# Tuning a nanobody against an HNH endonuclease

The starting design is a 118-residue nanobody that sits against a largely helical face of its target, an HNH endonuclease.

Target sequence: MQRKSDYSPEMIAFLAEHYPKAPVKDWMNEFNERFGTNKSKIALSGSCKRFGIKSGRTGQFEKGHVSHNKGKPHPLRGKAKETAFGGVRSNRPDDEKPLGATRICNKDGYLLVKVRMGTNAYELYHRILWSQHHGEIPPNHVIRFYDNSPEKLANPTIDNLFMVSRPVHCRLTQMKLSDIPMEHKETMILIAQIEQQIQDKS

Starting design: EVQLVESGGRLVRTGGSLRLSCAASGSTFSNYIQGWFRQAPGKEREVVALITTGDGTTWHADFVKGRFTISRDNAKNTVYLQMNSLKPEDTAVYYCAAGLVKIETLYWGQGTQVTVSS

Structure prediction before any mutation:
């Protein structure tokens, strides 16, 4: 209950399937009944937009972010056959996984979720989660993890996320924040934010 | 919104000691990291010391380690900077600040002047 505003991958799959096909009013009650929620039409419509789910009525704008390489299988229990599909990174629509499917990028360990059909169909789940709680991410901002252990990257929680501007992101990378003990990370992040703000204003 | 008021800045001799105070009011103080910063004439503002809201972990800039100590009294919503072994180079306006790391948001006090004479 502490995370009741979070959308699960299953809820996102529902949004991604229904929002392009019908107005929210046509499926809102089904959503709320199925997932045990009480979300308004406005809340659901806003969430679809924040998740990058297109209605199909407004055009074909795609998220232009770099797709990560295929990741390790998600720690969720699955049948052995799931692991055999490592080559499913085809750009062809006929090889597409269902909406709401998840995967872990092997290169960086981030959780990806499929929110549309076709190419560039996956979005970073931690950015979706952030947007659910804090609204649209401003331009030139990055959502980072306090604890970047593989388990945490694959299972994002809002408490483990923070937002920084791109210049601060660069500072944190240069200072190797990932190597800093957890008890000191918040302090070092604040220092980087402050130093950047001072540099920008003089 | 958080309002920050510094006090305690004054003229002191080299080698002297001084304690700065920063009282916070307004919204929830416990959600913010606090710190002290300073700006000498013609120089950029720089971080001096920080203290977390949670476990009270502190950080001090290398140029003040062993001489300055940040501390906090949660009951009074006040953060302190104990300044020992003061040098003329410590002359600056000292600012209190409070920050929300999660969303990169900062609040500043109006500053208090510290002057260290030879």
């Amino acid at each position: 209950m502490q995370r009741k505003s979070d959308y699960s991958p299953e809820m996102i799959a529902f949004l991604a399937e229904h929002y392009p096909k019908a107005p929210v009013k046509d499926w809102m009650n089904e959503f709320n009944e199925r997932f045990g929620t009480n979300k308004s039409k406005i809340a659901l419509s806003g969430s679809c937009k924040r998740f990058g789910i297109k209605s199909g009525r407004t055009g074909q704008f795609e998220k232009g972010h770099v797709s990560h390489n295929k990741g390790k299988p998600h720690p969720l229990r699955g049948k052995a056959k799931e692991t055999a599909f490592g080559g499913v990174r085809s750009n062809r629509p006929d090889d597409e996984k269902p909406l709401g499917a998840t995967r872990i990028c092997n290169k960086d360990g981030y959780l990806l979720v499929k929110v549309r059909m076709g190419t560039n169909a996956y979005e970073l789940y931690h950015r979706i989660l952030w947007s659910q709680h804090h609204g649209e991410i401003p331009p030139n901002h990055v959502i980072r993890f306090y604890d970047n252990s593989p388990e945490k990257l694959a299972n994002p929680t809002i408490d483990n996320l923070f937002m920084v501007s791109r210049p601060v992101h660069c500072r944190l990378t240069q200072m190797k924040l990932s190597d800093i003990p957890m008890e000191h990370k918040e302090t070092m992040i604040l220092i980087a934010q402050i130093e950047q703000q001072i540099q920008d204003k003089s | 919104e958080v309002q920050l008021v510094e006090s305690g800045g004054r003229l002191v001799r080299t080698g002297g000691s001084l304690r700065l105070s920063c009282a916070a009011s307004g919204s929830t103080f416990s959600n913010y990291i606090q710190g002290w910063f300073r700006q000498a004439p013609g120089k950029e503002r720089e971080v001096v010391a920080l203290i977390t809201t949670g476990d009270g972990t502190t950080w001090h800039a290398d140029f003040v380690k062993g001489r300055f100590t940040i501390s906090r009294d949660n009951a009074k919503n006040t953060v302190y900077l104990q300044m020992n072994s003061l040098k003329p180079e410590d002359t600056a306006v000292y600012y209190c600040a409070a920050g929300l790391v999660k969303i990169e948001t900062l609040y500043w006090g109006q500053g208090t002047q510290v002057t260290v004479s030879s």

Numbering runs sequentially along each chain, with no antibody scheme. The nanobody's CDR1, CDR2 and several framework residues lie along the target helix that includes E186 through I198. CDR3 touches that helix too, and reaches across to the target's W130 and its strand from L161 to S165.

The structures and binding effects here are computed, so treat them as plausible estimates rather than measurements. Each mutation is made on the best design so far, called the reference, and compared with it.

## 1. T57S

Does T57S make this nanobody a better binder? No, predicted binding is about the same, and the reference stands. T57 in CDR2 only grazes the target's E183, and serine has no steady contact. Threonine's extra methyl group appears to matter little here.

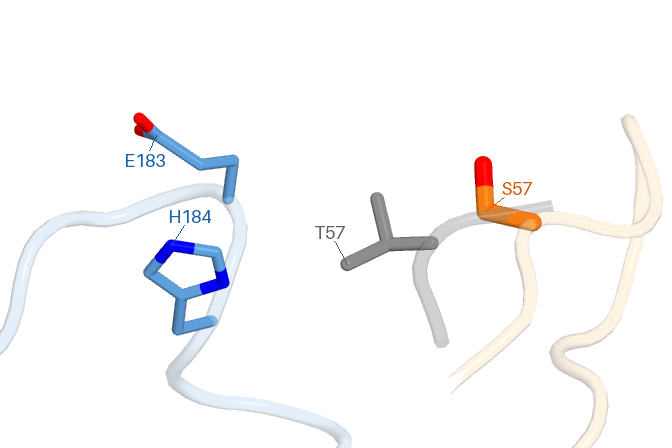
T57S, with the old side chain in gray, the new one in orange, and target residues E183 and H184 in blue. Dashes in these pictures mark polar contacts in a single prediction; only those that persist from model to model count as bonds in the text.

## 2. L50Y

Does L50Y leave binding better or worse than the reference? Neither: the predictions are about equal, so leucine stays. L50 in CDR2 rests against the target's T187, L190 and I191. Tyrosine contacts only T187, adding a hydrogen bond to it, while the binder's W59 loses touch with target residues M188 and I191. The polar gain may offset the lost hydrophobic packing.

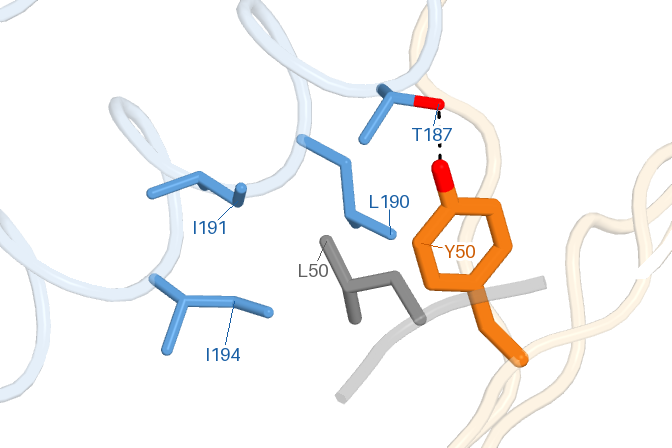
L50Y beside target residues T187, L190, I191 and I194.

## 3. E104L

Is E104L good or bad for binding? Bad, by a large predicted margin. E104 in CDR3 hydrogen-bonds to both the backbone and side chain of the target's S165, and lies against V168 and Q193. With leucine, the nanobody has no reliable placement. A hydrocarbon side chain cannot form those bonds, which probably explains the drop.

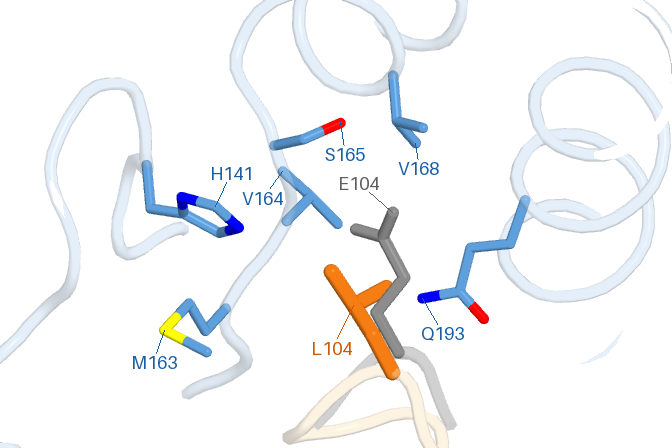
E104L among target residues V164, S165, V168 and Q193.

## 4. V101Q

What does V101Q do to binding strength? Predicted strength falls sharply. V101 in CDR3 nestles against the target's E186, I189 and L190, and its backbone hydrogen-bonds to Q193. Glutamine is longer and more flexible and may fit less well, but the modelled complex is too uncertain to show a cause.

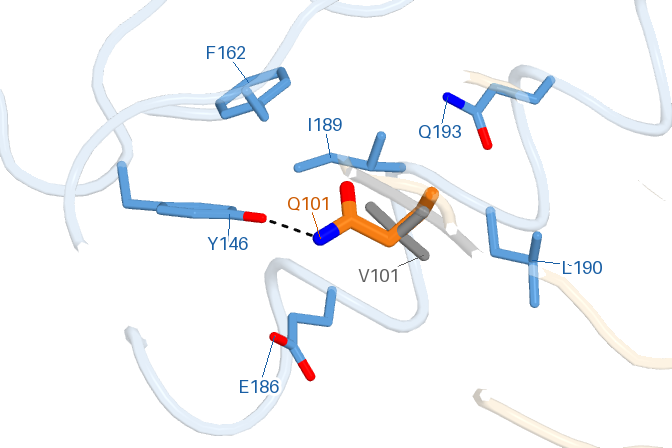
V101Q with target residues E186, I189, L190 and Q193.

## 5. K102M

Does K102M make a better binder? No, a far worse one is predicted. K102 in CDR3 lies against the target's W130 and F162, hydrogen-bonds to the backbone of I158 and L161, and pairs backbone to backbone with M163. The methionine variant finds no dependable binding position. It keeps a long side chain but lacks the charged amine, suggesting that lysine's hydrogen bonds matter.

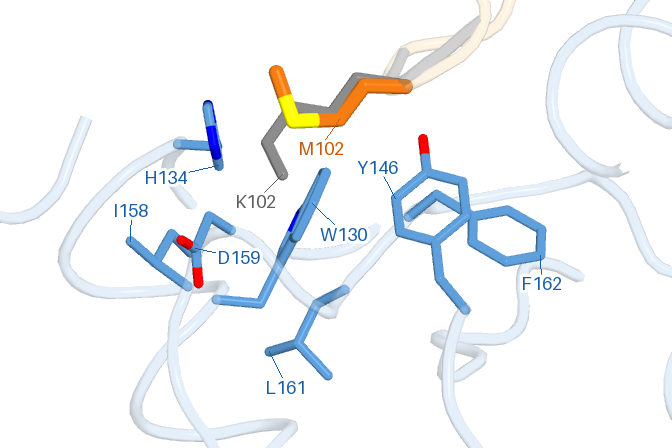
K102M near target residues W130, I158, L161 and F162.

## 6. V101L

Is binding better or worse with V101L? Worse, as computed, so valine stays. Leucine touches the same target residues, E186, I189 and L190, and keeps the backbone bond to Q193. Elsewhere, the binder's T53 gains a hydrogen bond to E186, but its W59 and W108 lose contact with the target's M188 and I194, respectively. The larger side chain may nudge the nanobody out of its seat.

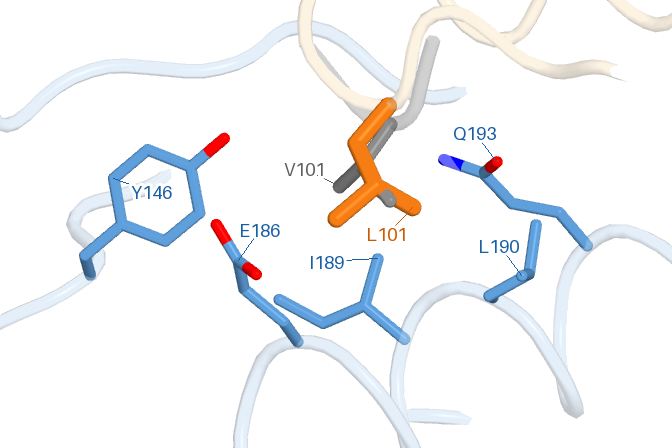
V101L alongside target residues E186, I189, L190 and Q193.

## 7. K102R

Good or bad for binding: K102R? Neither, in the prediction, and the reference keeps lysine. Arginine preserves the hydrogen bonds to the target's I158, L161 and M163 and the contact with F162, while trading W130 for Y146. The binder's T53 again gains a bond to the target's E186. Another long, positive hydrogen-bond donor seems able to do lysine's job.

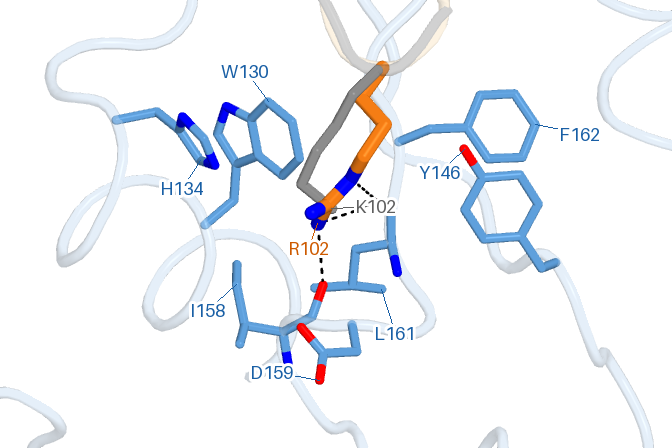
K102R with target residues W130, Y146, I158, L161 and F162.

## 8. E104V

How does E104V affect binding strength? Computed strength drops steeply, so glutamate stays. Valine's side chain cannot reproduce the hydrogen bonds to the target's S165, and no trustworthy arrangement of the complex emerges. Leucine and valine differ in size yet fare alike, which points to the missing carboxylate as the likely problem.

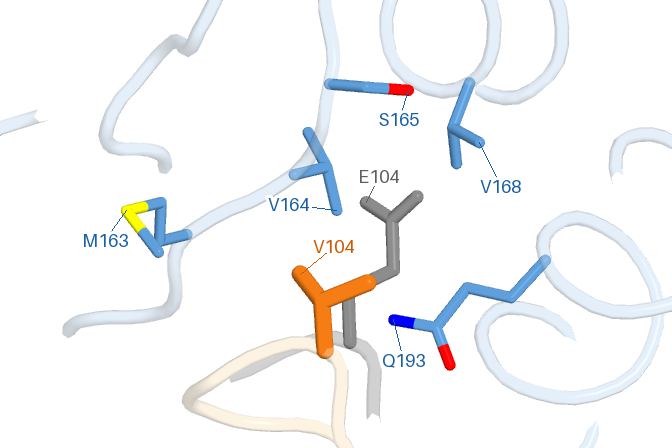
E104V near target residues V164, S165, V168 and Q193.

## 9. T52M

Does T52M improve the binder? No, modelled binding is much the same, and the mutation is set aside. T52 in CDR2 only brushes the target's E186 and T187. Methionine settles against T187, but the binder's L50 loses that contact and its W59 loses the target's M188. Packing seems to be redistributed with no net benefit.

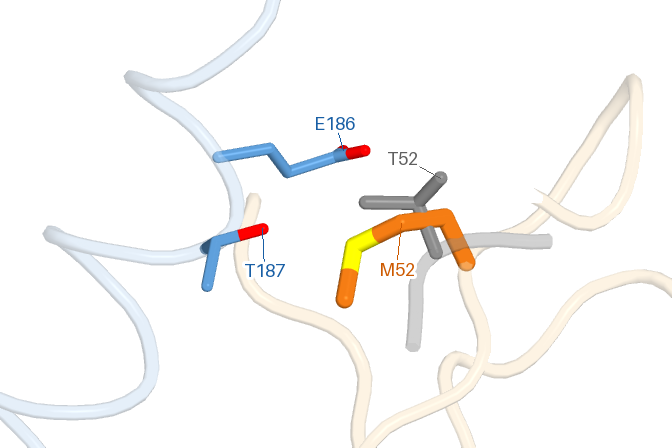
T52M beside target residues E186 and T187.

## 10. I103F

Does I103F leave the nanobody binding better or worse? Better, by prediction, and this variant becomes the reference. I103 in CDR3 touches the target's W130, whereas phenylalanine reaches both W130 and H134. Its broad ring plausibly suits these aromatic neighbours. The bond from the binder's T53 to the target's E186 also appears, though it accompanies V101L and K102R without an improvement.

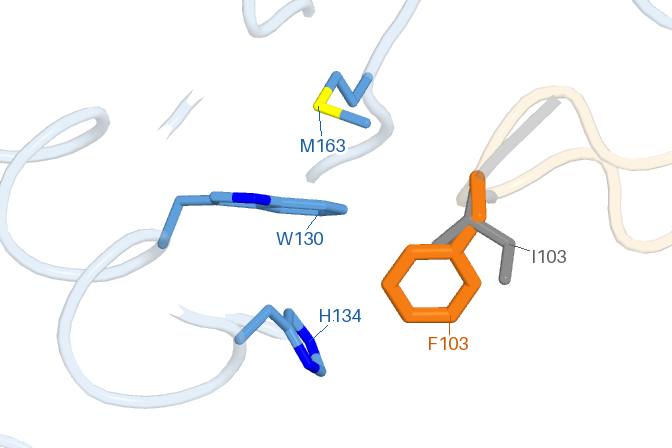
I103F with target residues W130, H134 and M163.

## 11. K102V

Is K102V good or bad for binding? Bad: it is predicted to weaken the new reference, so lysine stays. Valine retains contact with the target's W130 and the backbone pairing with M163, but loses F162 and the hydrogen bonds to I158 and L161. As with methionine, the likely cost is the absence of a donor that reaches those backbone oxygens.

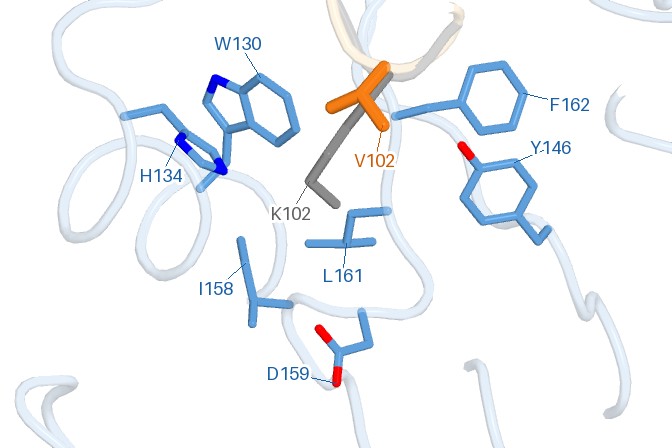
K102V among target residues W130, I158, L161 and F162.

## 12. I33A

What is the impact of I33A on binding strength? Predicted strength increases, and I33A joins I103F in the reference. I33 in CDR1 presses against the target's E186 and L190, which alanine only skims.

The gains lie elsewhere. The binder's T52 now rests on the target's E186, T53 adds a backbone hydrogen bond to that residue, and E104 picks up the target's V164, although the binder's L50 loses T187. Removing bulk may let the neighbouring loops settle closer.

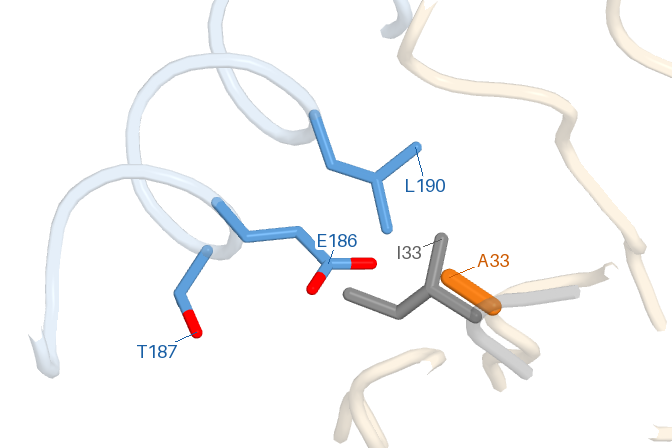
I33A next to target residues E186, T187 and L190.

## 13. V101E

Does V101E make this a better binder? No, it is computed to be about equal, and valine stays. Glutamate keeps valine's contacts and adds a hydrogen bond to the target's Y146, but puts its negative charge near the target's E186. The binder's T53 gains packing against E186, its L50 loses L190, and its R45 comes near the target's similarly charged K201.

These gains and costs may cancel. The contacts do not explain why glutamate is tolerated when the similarly shaped glutamine is not, though the reference differs between those trials.

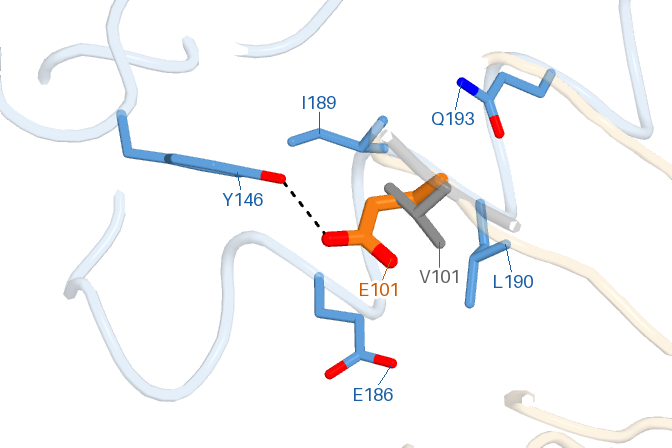
V101E with target residues Y146, E186, I189, L190 and Q193.

## 14. T52V

Is binding better or worse with T52V? Neither, as modelled, so threonine remains. In this reference T52 lies against the target's E186, and valine touches T187 as well. The two side chains have nearly the same shape, and neither the hydroxyl nor the added contact appears decisive.

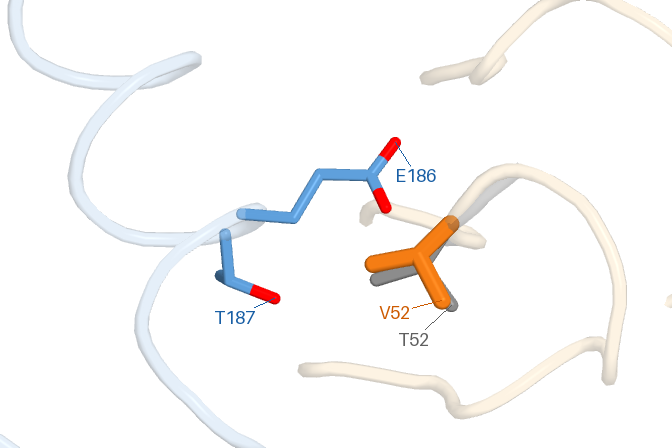
T52V alongside target residues E186 and T187.

## 15. G99A

Good or bad for binding: G99A? Good, according to the prediction, and the mutation is kept. G99 in CDR3 has no steady contact with the target, and alanine only lightly meets the target's L190. So faint a contact hardly explains the gain. Alanine restricts the backbone more than glycine does, so it may help hold the loop in its binding shape.

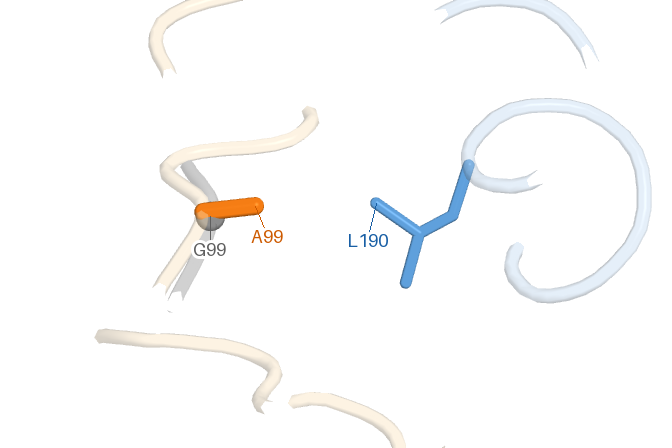
G99A beside target residue L190.

## What this target wants from a binder

The best design overall carries I33A, G99A and I103F. It is predicted to bind far better than the start, and its interface is modelled with confidence.

Final design: EVQLVESGGRLVRTGGSLRLSCAASGSTFSNYAQGWFRQAPGKEREVVALITTGDGTTWHADFVKGRFTISRDNAKNTVYLQMNSLKPEDTAVYYCAAALVKFETLYWGQGTQVTVSS

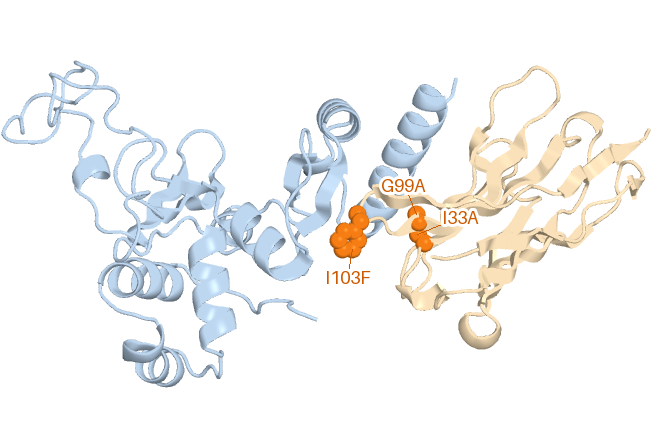
The final complex, with the target in pale blue, the binder in pale orange, and the side chains changed by I33A, G99A and I103F as orange spheres.

The predictions favor an interface anchored by CDR3. Binder position 102 suits a long, positive donor, lysine or arginine, that reaches the target backbone at I158 and L161. Position 104 suits glutamate, bonded to the target's S165, and position 103 does better with phenylalanine against the target's W130 and H134. At 101, compact valine fits beside the target's I189 and L190, with glutamate about equal in the one background tried.

Around that core, the predictions favor alanine at binder positions 33 and 99. The binder's F37, L50, W59 and L106 cover the hydrophobic helix face formed by the target's L190, I191 and I194, while T53 and W108 supply hydrogen bonds to the target's E186 and Q197. The substitutions tried at binder positions 50, 52 and 57 make little difference.

The changes to avoid, on these predictions, are hydrophobic replacements at 102 or 104, and glutamine or leucine at 101.